The target is the phage tail tube protein GTA-gp10 from Kordiimonas sediminis.

Target sequence (residues cited without a prefix): MAIPLLGEKTLPWSDGALTLRLSIGTMMELEDHMNMGLMTALQTRFADMTIRDLVMLLLAMTGRDFRDPQLIRNVAAELPRNDIAQTMLAVAECLQANLAPQLTPLTQGDDSAAQP

Starting antibody Fv (heavy chain H: and light chain L:, each numbered sequentially): VH: QVQLTESGPGLVAPSQSLSITCTVSGFSLTSYAVHWVRQPPGKGLEWLVVINRSGNAAYNSALKSRLSISKDNSKSQVFLKMNSLQTDDTAMYYCARLISDSYWGQGTTLTVSS VL: DIELTQSPATLSVTPGDSVSLSCRASQSVFMFLHWYQQKSHESPRLLIKYAAFLESGIPSRFSGSGSGTDFTLSINSVETEDFGMYFCQQQSSLPLTFGGGTKLEIK

Modelled complex:
């Protein structure tokens, strides 16, 4: 039985599960793509999160290329066959665990992302 | 099951200090942060402080000069201290596990009165 | 600090009525808004997490909606056990803040 790393979220998906995480490298790629910081995106772009934003985040959090048109189409086709509300919740929890260090005091090896 | 229990002095004179203990069970203080929140009689909730799993704290800036928090992981206890009490510090004091979860203690009443 | 403004301050209703409670944030909190019920002499009880997700064990007559700055708690067909205070709380940034509350009372 695998124990997920701190800041990871398991999402039921089709016949199995996805492991959602948000590495620093992935954060940088998302920020480059959006031309804004992720904390700013939480306050602006994601205040009215689109299905396109959800697909982008889901791909990024599963370590896949969120710019790849075929991967985008595949996830978009799978999304209606899954619980979209539960998917939104898992993405929100993953964002909070990895992007809201102000909710816990900062330390070396922040508890939300880097440490068990 | 997750439980938090506050214990404190009940009645304290003005200018004295408050010391309240939160005893937790059903989870480890090395895995979860604990928050303190207070509620004056008939009024809303005011967040005071958090201590994270690593022992670092963040304080409500309006009260920071009077507050301190610490914990003992092996005893499953979190300690809140507040100095220079005044009558408007009269409130119910809660410890809670928040962020993704919501577990609250039953609260302990502090009355600051001559 | 993120201010949460709840309205109305008081709702007087008859059991069986349906009601909506409003919470507005001074800046976006994304989905990091929660709703609590607090009855007299009790601790707050979580009803809705992340704006819209019903906490386990909470009756389905409760629902939440909204994102960003404007949030609503709805109670479909109020029951006598629902009277009490309702608070919203944001968990987007420290300090954590709570709305001033809406009192739901019997007409």
């Amino acid at each position: 039985m695998a124990i997920p790393l701190l800041g990871e979220k398991t999402l039921p998906w089709s016949d199995g599960a996805l492991t959602l995480r948000l590495s620093i490298g992935t954060m940088m790629e998302l920020e480059d793509h959006m031309n804004m910081g992720l904390m700013t995106a939480l306050q602006t772009r994601f205040a009215d999160m689109t299905i396109r934003d959800l697909v982008m985040l889901l791909l990024a959090m599963t370590g896949r290329d969120f710019r790849d048109p075929q991967l985008i189409r595949n996830v978009a086709a799978e999304l209606p066959r899954n619980d979209i509300a539960q998917t939104m919740l898992a993405v929100a929890e993953c964002l909070q665990a990895n992007l809201a260090p102000q909710l816990t005091p900062l330390t070396q090896g922040d508890d939300s992302a880097a440490q068990p | 099951q997750v439980q938090l229990t506050e214990s404190g002095p009940g009645l304290v004179a003005p200018s004295q200090s408050l010391s309240i203990t939160c005893t937790v069970s059903g989870f480890s203080l090395t895995s979860y942060a604990v928050h303190w929140v207070r509620q004056p009689p008939g009024k809303g909730l005011e967040w005071l402080v958090v201590i994270n799993r690593s022992g670092n704290a963040a304080y409500n800036s309006a009260l920071k000069s009077r507050l301190s928090i610490s914990k003992d992981n092996s005893k499953s206890q979190v300690f809140l201290k507040m100095n220079s009490l005044q009558t408007d510090d009269t409130a119910m004091y809660y410890c809670a596990r928040l962020i993704s979860d919501s577990y609250w203690g039953q609260g302990t009443t502090l009355t600051v009165s001559s | 600090d993120i201010e949460l403004t709840q309205s109305p301050a008081t709702l007087s209703v008859t059991p069986g009525d349906s009601v909506s409670l409003s919470c507005r944030a001074s800046q976006s909190v994304f989905m990091f808004l929660h709703w609590y019920q607090q009855k007299s002499h009790e601790s707050p009880r979580l009803l809705i997490k992340y704006a819209a997700f019903l906490e386990s064990g909470i009756p389905s007559r409760f629902s939440g909606s909204g994102s960003g700055t404007d949030f609503t708690l709805s109670i479909n067909s109020v029951e006598t056990e629902d009277f009490g205070m309702y608070f919203c709380q944001q968990q987007s940034s420290l300090p954590l803040t709570f709305g001033g509350g809406t009192k739901l009372e019997i007409k």

All structures and binding outcomes here come from computed predictions of the interface, not from measurement.

The first variant carries H:I99R in CDR-H3, and the predicted call is worse than the starting design. The isoleucine lies against target L103, whereas the arginine variant cannot be placed reliably on the target. A charged side chain probably suits this hydrophobic contact poorly. The starting design is retained.

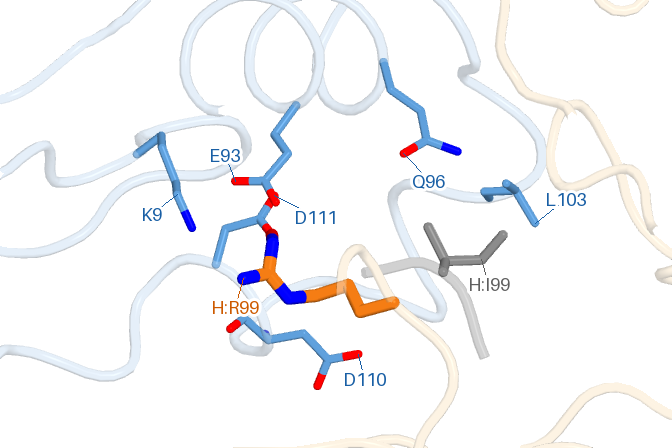
H:I99R near target E93, Q96 and L103, with the old side chain in gray, the new one in orange and target residues in blue. Dashes in these pictures mark polar contacts in a single prediction; a bond that most other predictions lack is treated as absent in the text.

L:S92M, in CDR-L3, pushes predicted binding upward. The serine only grazes A100, Q102 and L103, while methionine rests against the helical residues L42 and Q43. Elsewhere, H:I99 gains contact with Q96, and hydrogen bonds form from H:S100 to Q96 and from L:Q27 to Q43. The long, flexible nonpolar side chain appears to reach a surface that serine cannot. This becomes the best design so far.

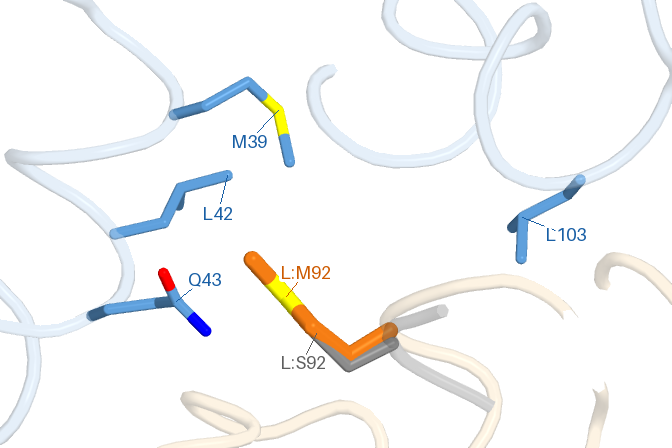
L:S92M with target M39, L42, Q43 and L103.

Against the target, the variant with L:F32V and L:Y50R is predicted to perform far worse than the best design so far. L:F32 in CDR-L1 covers A92, L95 and Q96, and L:Y50 in CDR-L2 lies along L89, E93 and Q96, hydrogen bonding to the last. No dependable binding geometry emerges after the replacements. Taking two aromatic rings off the same helix is a plausible cause, although their effects cannot be separated. Neither replacement is kept.

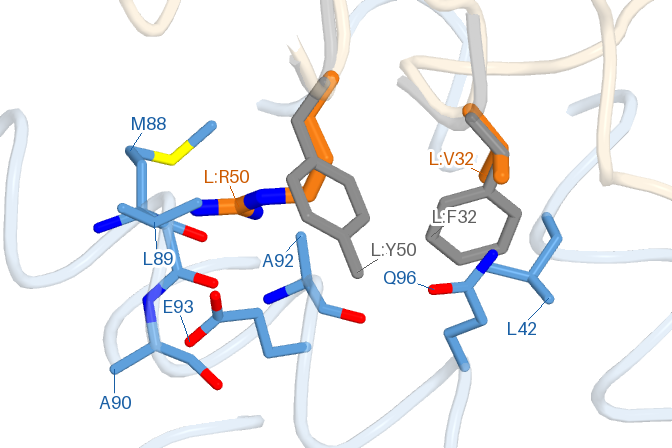
L:Y50R and L:F32V, laid onto the earlier design's pose, with target L89, A92, E93 and Q96.

For L:M31P with L:S93Q, the predicted call is far worse. L:M31 in CDR-L1 contacts M88 and A92, while L:S93 in CDR-L3 only brushes Q102 and L103. The variant's placement is uncertain. Proline could both shorten the nonpolar reach and strain the loop, but the glutamine may also contribute. Both are discarded.

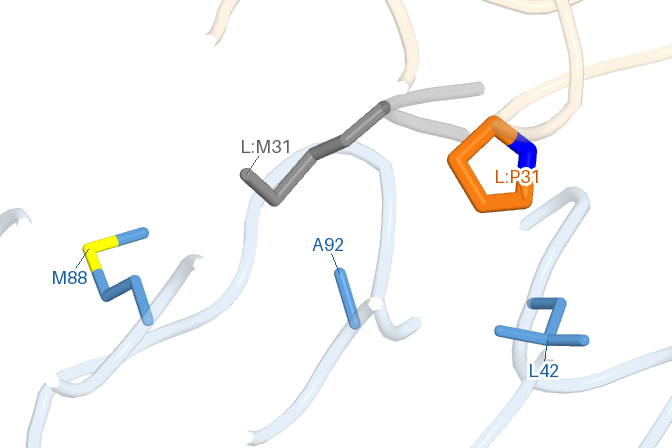
L:M31P with target L42, M88 and A92.

Combining H:S100G with L:Y50W drives predicted binding sharply downward, and the pair is dropped. Both original residues hydrogen bond to Q96, H:S100 from CDR-H3 through its backbone as well as its side chain. The model finds no convincing complex for the variant. Glycine and tryptophan each remove a hydroxyl, and the larger ring may fit poorly along L89 and E93.

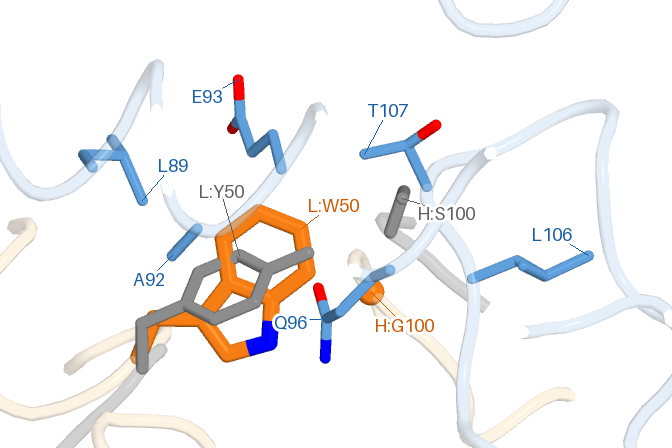
L:Y50W and H:S100G with target L89, A92, E93 and Q96.

The form carrying H:I99Y and L:S93R is predicted to outperform the best design so far. Isoleucine contacts Q96 and L103, whereas tyrosine lies against E93, Q96 and A97 and hydrogen bonds to the E93 backbone. Arginine replaces the marginal contacts of L:S93 with a hydrogen bond to Q43. The pose shifts: H:S100 trades its hydrogen bond with Q96 for one with E93, and L:Q91 loses its backbone bond to Q96. Both longer side chains seem to reach polar partners on the helices, and they are carried forward together.

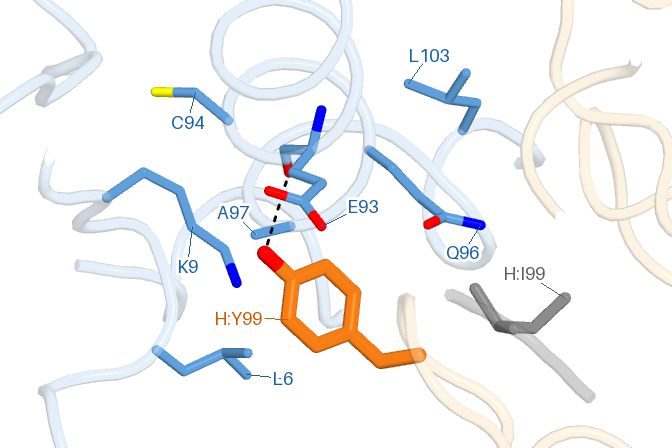
H:I99Y with target E93, Q96, A97 and L103.

For the reversion H:Y99I, the predicted call is worse. Isoleucine keeps only the Q96 contact, giving up A97 and the bond to the E93 backbone. As the pose moves, L:Q91 regains its backbone bond to Q96, but H:S100 loses E93 and L:L94 loses P101. Because L:R93 is unchanged, this variant isolates a benefit of the tyrosine, probably from its broad ring and hydroxyl. H:Y99 stays.

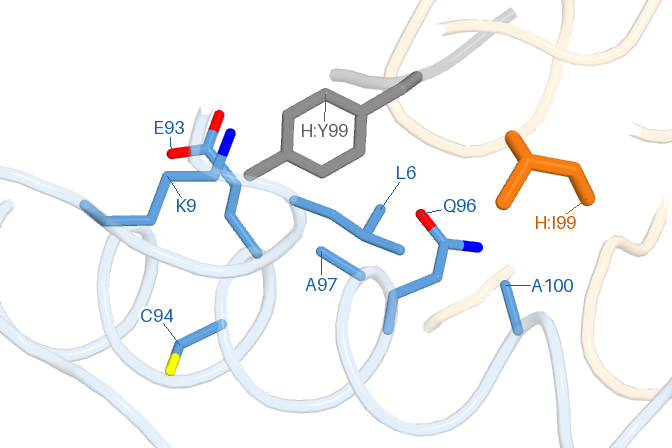
H:Y99I with target E93, Q96 and A97.

Together, H:N56A and H:S100E push predicted binding downward. H:N56 in CDR-H2 touches G109 and hydrogen bonds to its backbone, while alanine makes no lasting contact. In a shifted pose, glutamate forms a salt bridge with K9 in place of the serine's hydrogen bond to E93. The new ion pair apparently fails to offset the lost bonds, and an acid near E93 may be unfavorable. Neither replacement is adopted.

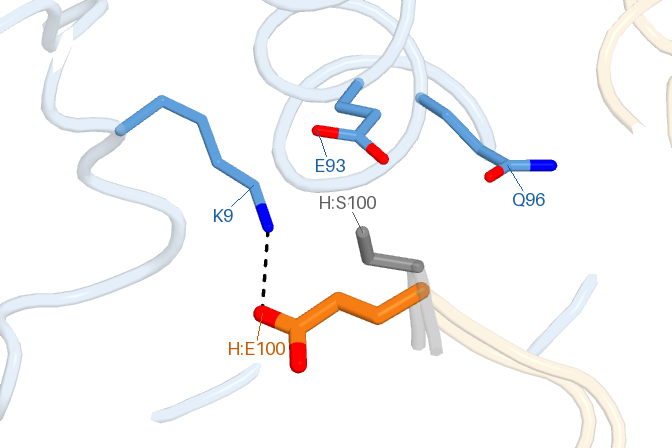
H:S100E with target K9, E93 and Q96.

The variant with L:M92S and L:R93Q is expected to perform worse than the best design so far. The methionine's contacts with L42 and Q43 and the arginine's hydrogen bond to Q43 give way to faint contacts with L103. The pose changes, and L:S28 loses its backbone bond to Q43. This suggests that long side chains here hold the light chain against that helix, and L:M92 and L:R93 remain.

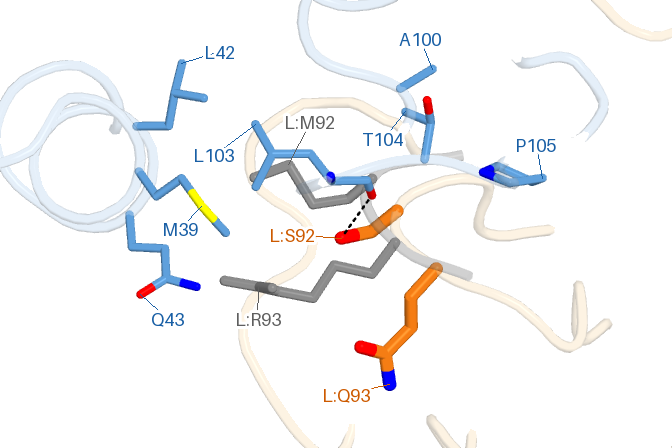
L:M92S and L:R93Q with target M39, L42, Q43 and L103.

For H:Y99F with L:M92V, the predicted call is far worse. Phenylalanine, which lacks the hydroxyl, leaves E93, Q96 and A97 for T107 and Q108. Valine leaves L42 and Q43 and scarcely reaches A100 and L103. In the altered pose, CDR-H2 picks up L106 and G109, but L:F30 loses F46 and M49, and L:S28 loses its bond to Q43. Contacts toward the target's C-terminus seem a poor substitute for these, though neither replacement can be blamed alone. The variant is set aside.

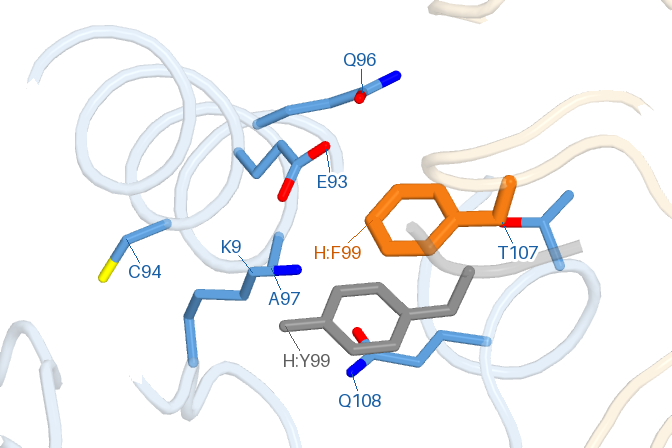
H:Y99F with target E93, Q96, A97, T107 and Q108.

L:S28R with L:Y50G sends predicted binding steeply downward. L:S28 in CDR-L1 sits against Q43 and bonds to it through its own backbone, while L:Y50 spans L89, A92, E93 and Q96. The resulting complex is too uncertain to assign contacts. Glycine removes the whole ring, and arginine may crowd Q43. Both original residues are kept.

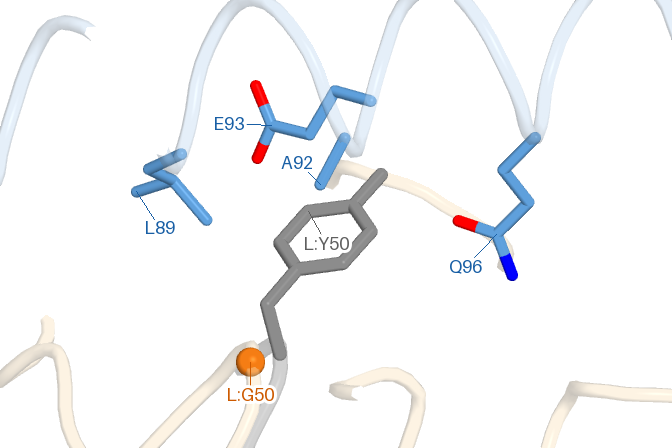
L:Y50G with target L89, A92, E93 and Q96.

The form with L:F53I and L:M92S is predicted to fall far below the best design so far and is not retained. L:F53 in CDR-L2 covers A85 and L89, and L:M92 meets L42 and Q43. The variant has no well-defined binding mode. Serine at L:92 has already proved less favorable than methionine in the predictions, and losing the ring may weaken a second nonpolar contact.

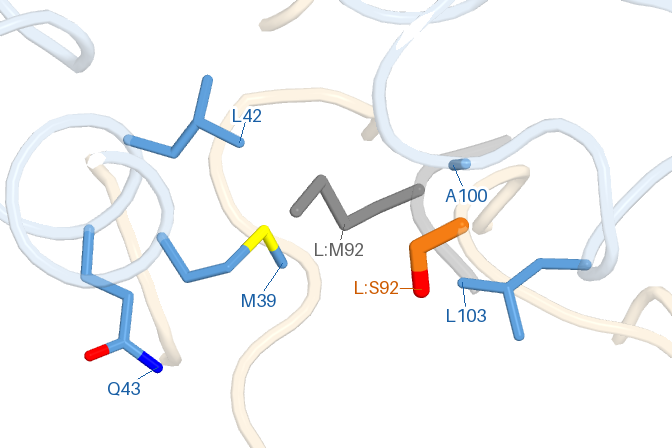
L:M92S with target M39, L42, Q43 and L103.

For H:Y59G in CDR-H2, the predicted call is essentially no difference. The tyrosine has no persistent target contact, and glycine only skims L106. The pose moves and L:L94 loses P101, at little apparent cost. This side chain seems peripheral to the interface, and the best design so far is unchanged.

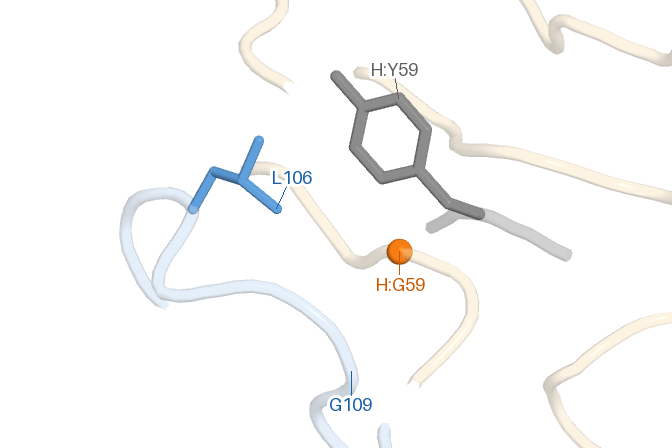
H:Y59G with target L106 and G109.

Pairing H:S100G with L:F30I lowers predicted binding greatly. H:S100 hydrogen bonds to E93, and L:F30 in CDR-L1 sits in a hydrophobic patch formed by L42, F46, M49 and L95. The variant cannot be positioned with any certainty. Isoleucine may be too small to fill the patch, while glycine removes a hydroxyl and may loosen CDR-H3. Neither is carried forward.

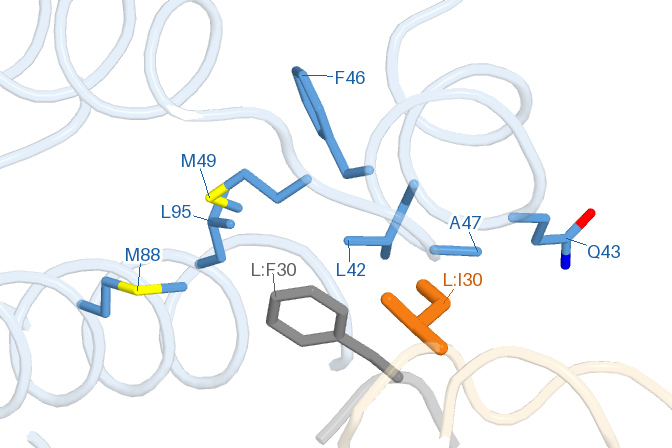
L:F30I with target L42, F46, M49 and L95.

The variant with L:S28Y and L:F32S is expected to perform far worse than the best design so far. L:S28 lies close to Q43, and L:F32 contacts A92, L95, Q96 and A100. No trustworthy arrangement is found after the replacements. As in the earlier variants at these positions, L:28 grows and L:32 loses its ring, so crowding, lost nonpolar contact or both may be responsible. The pair is discarded.

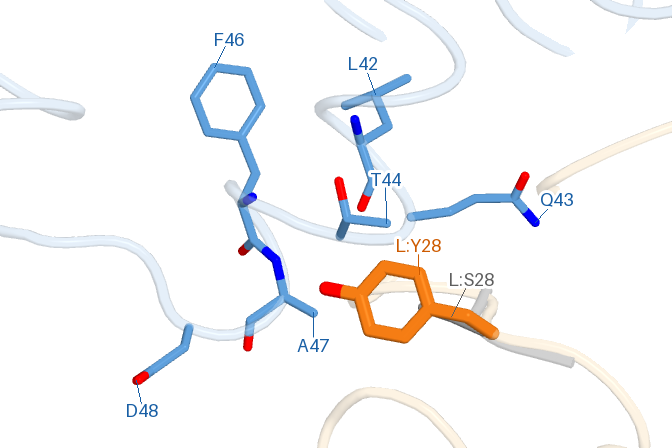
L:S28Y, laid onto the earlier design's pose, with target L42, Q43, F46 and A47.

For L:Q91S with L:L94T, both in CDR-L3, the predicted call is better. Glutamine hydrogen bonds to Q96 through its side chain, whereas serine does so through both side chain and backbone. Threonine preserves the leucine's contact with P101. H:N52 gains L103 and H:Y99 gains Q102, although L:Y50 loses its hydrogen bond to Q96. The smaller side chains may let the target settle closer, but their contributions are not separated. Both are kept.

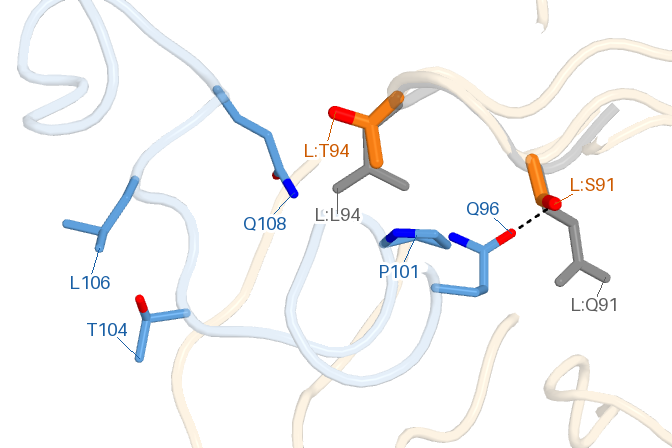
L:Q91S and L:L94T with target Q96, P101 and T104.

This variant is the best design overall. It carries H:I99Y, L:Q91S, L:S92M, L:S93R and L:L94T, has a confidently modelled interface, and is predicted to bind far better than the starting design.

Final design: VH: QVQLTESGPGLVAPSQSLSITCTVSGFSLTSYAVHWVRQPPGKGLEWLVVINRSGNAAYNSALKSRLSISKDNSKSQVFLKMNSLQTDDTAMYYCARLYSDSYWGQGTTLTVSS VL: DIELTQSPATLSVTPGDSVSLSCRASQSVFMFLHWYQQKSHESPRLLIKYAAFLESGIPSRFSGSGSGTDFTLSINSVETEDFGMYFCQQSMRTPLTFGGGTKLEIK

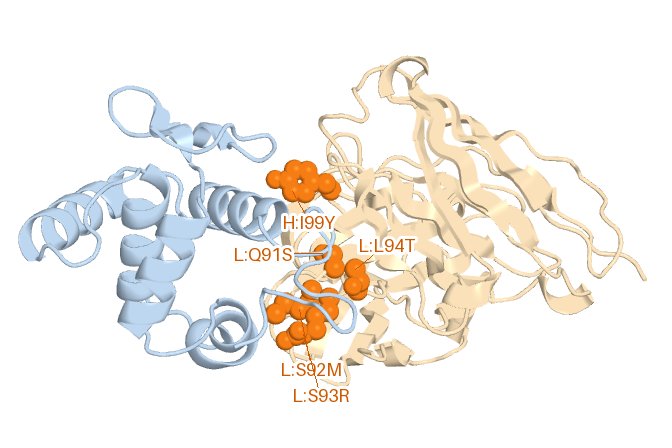
The whole final complex, with the target in pale blue, the binder in pale orange and side chains that differ from the start as orange spheres.

The predictions favor a binder that covers the target's helical surface with aromatic and long nonpolar side chains. L:F30 fills the patch of L42, F46, M49 and L95, while L:M31, L:F32, L:Y50 and L:F53 line the helix from A85 to Q96. Support for these residues comes from their contacts and, for outcomes, only from paired replacements. The clearest individual preferences are methionine at L:92, against M39, L42 and Q43, and tyrosine at H:99, reaching the E93 backbone.

Around this core, the favored design supplies hydrogen bonds to Q43 from L:Q27, L:S28 and L:R93, to E93 from H:S100, and to Q96 from L:S91, with a compact threonine at L:94 beside P101. The predictions argue against arginine at H:99 and short side chains at L:92. Less directly, they discourage replacing the light chain's contacting aromatic residues, adding bulk at L:28, placing proline at L:31, or putting glycine or glutamate at H:100.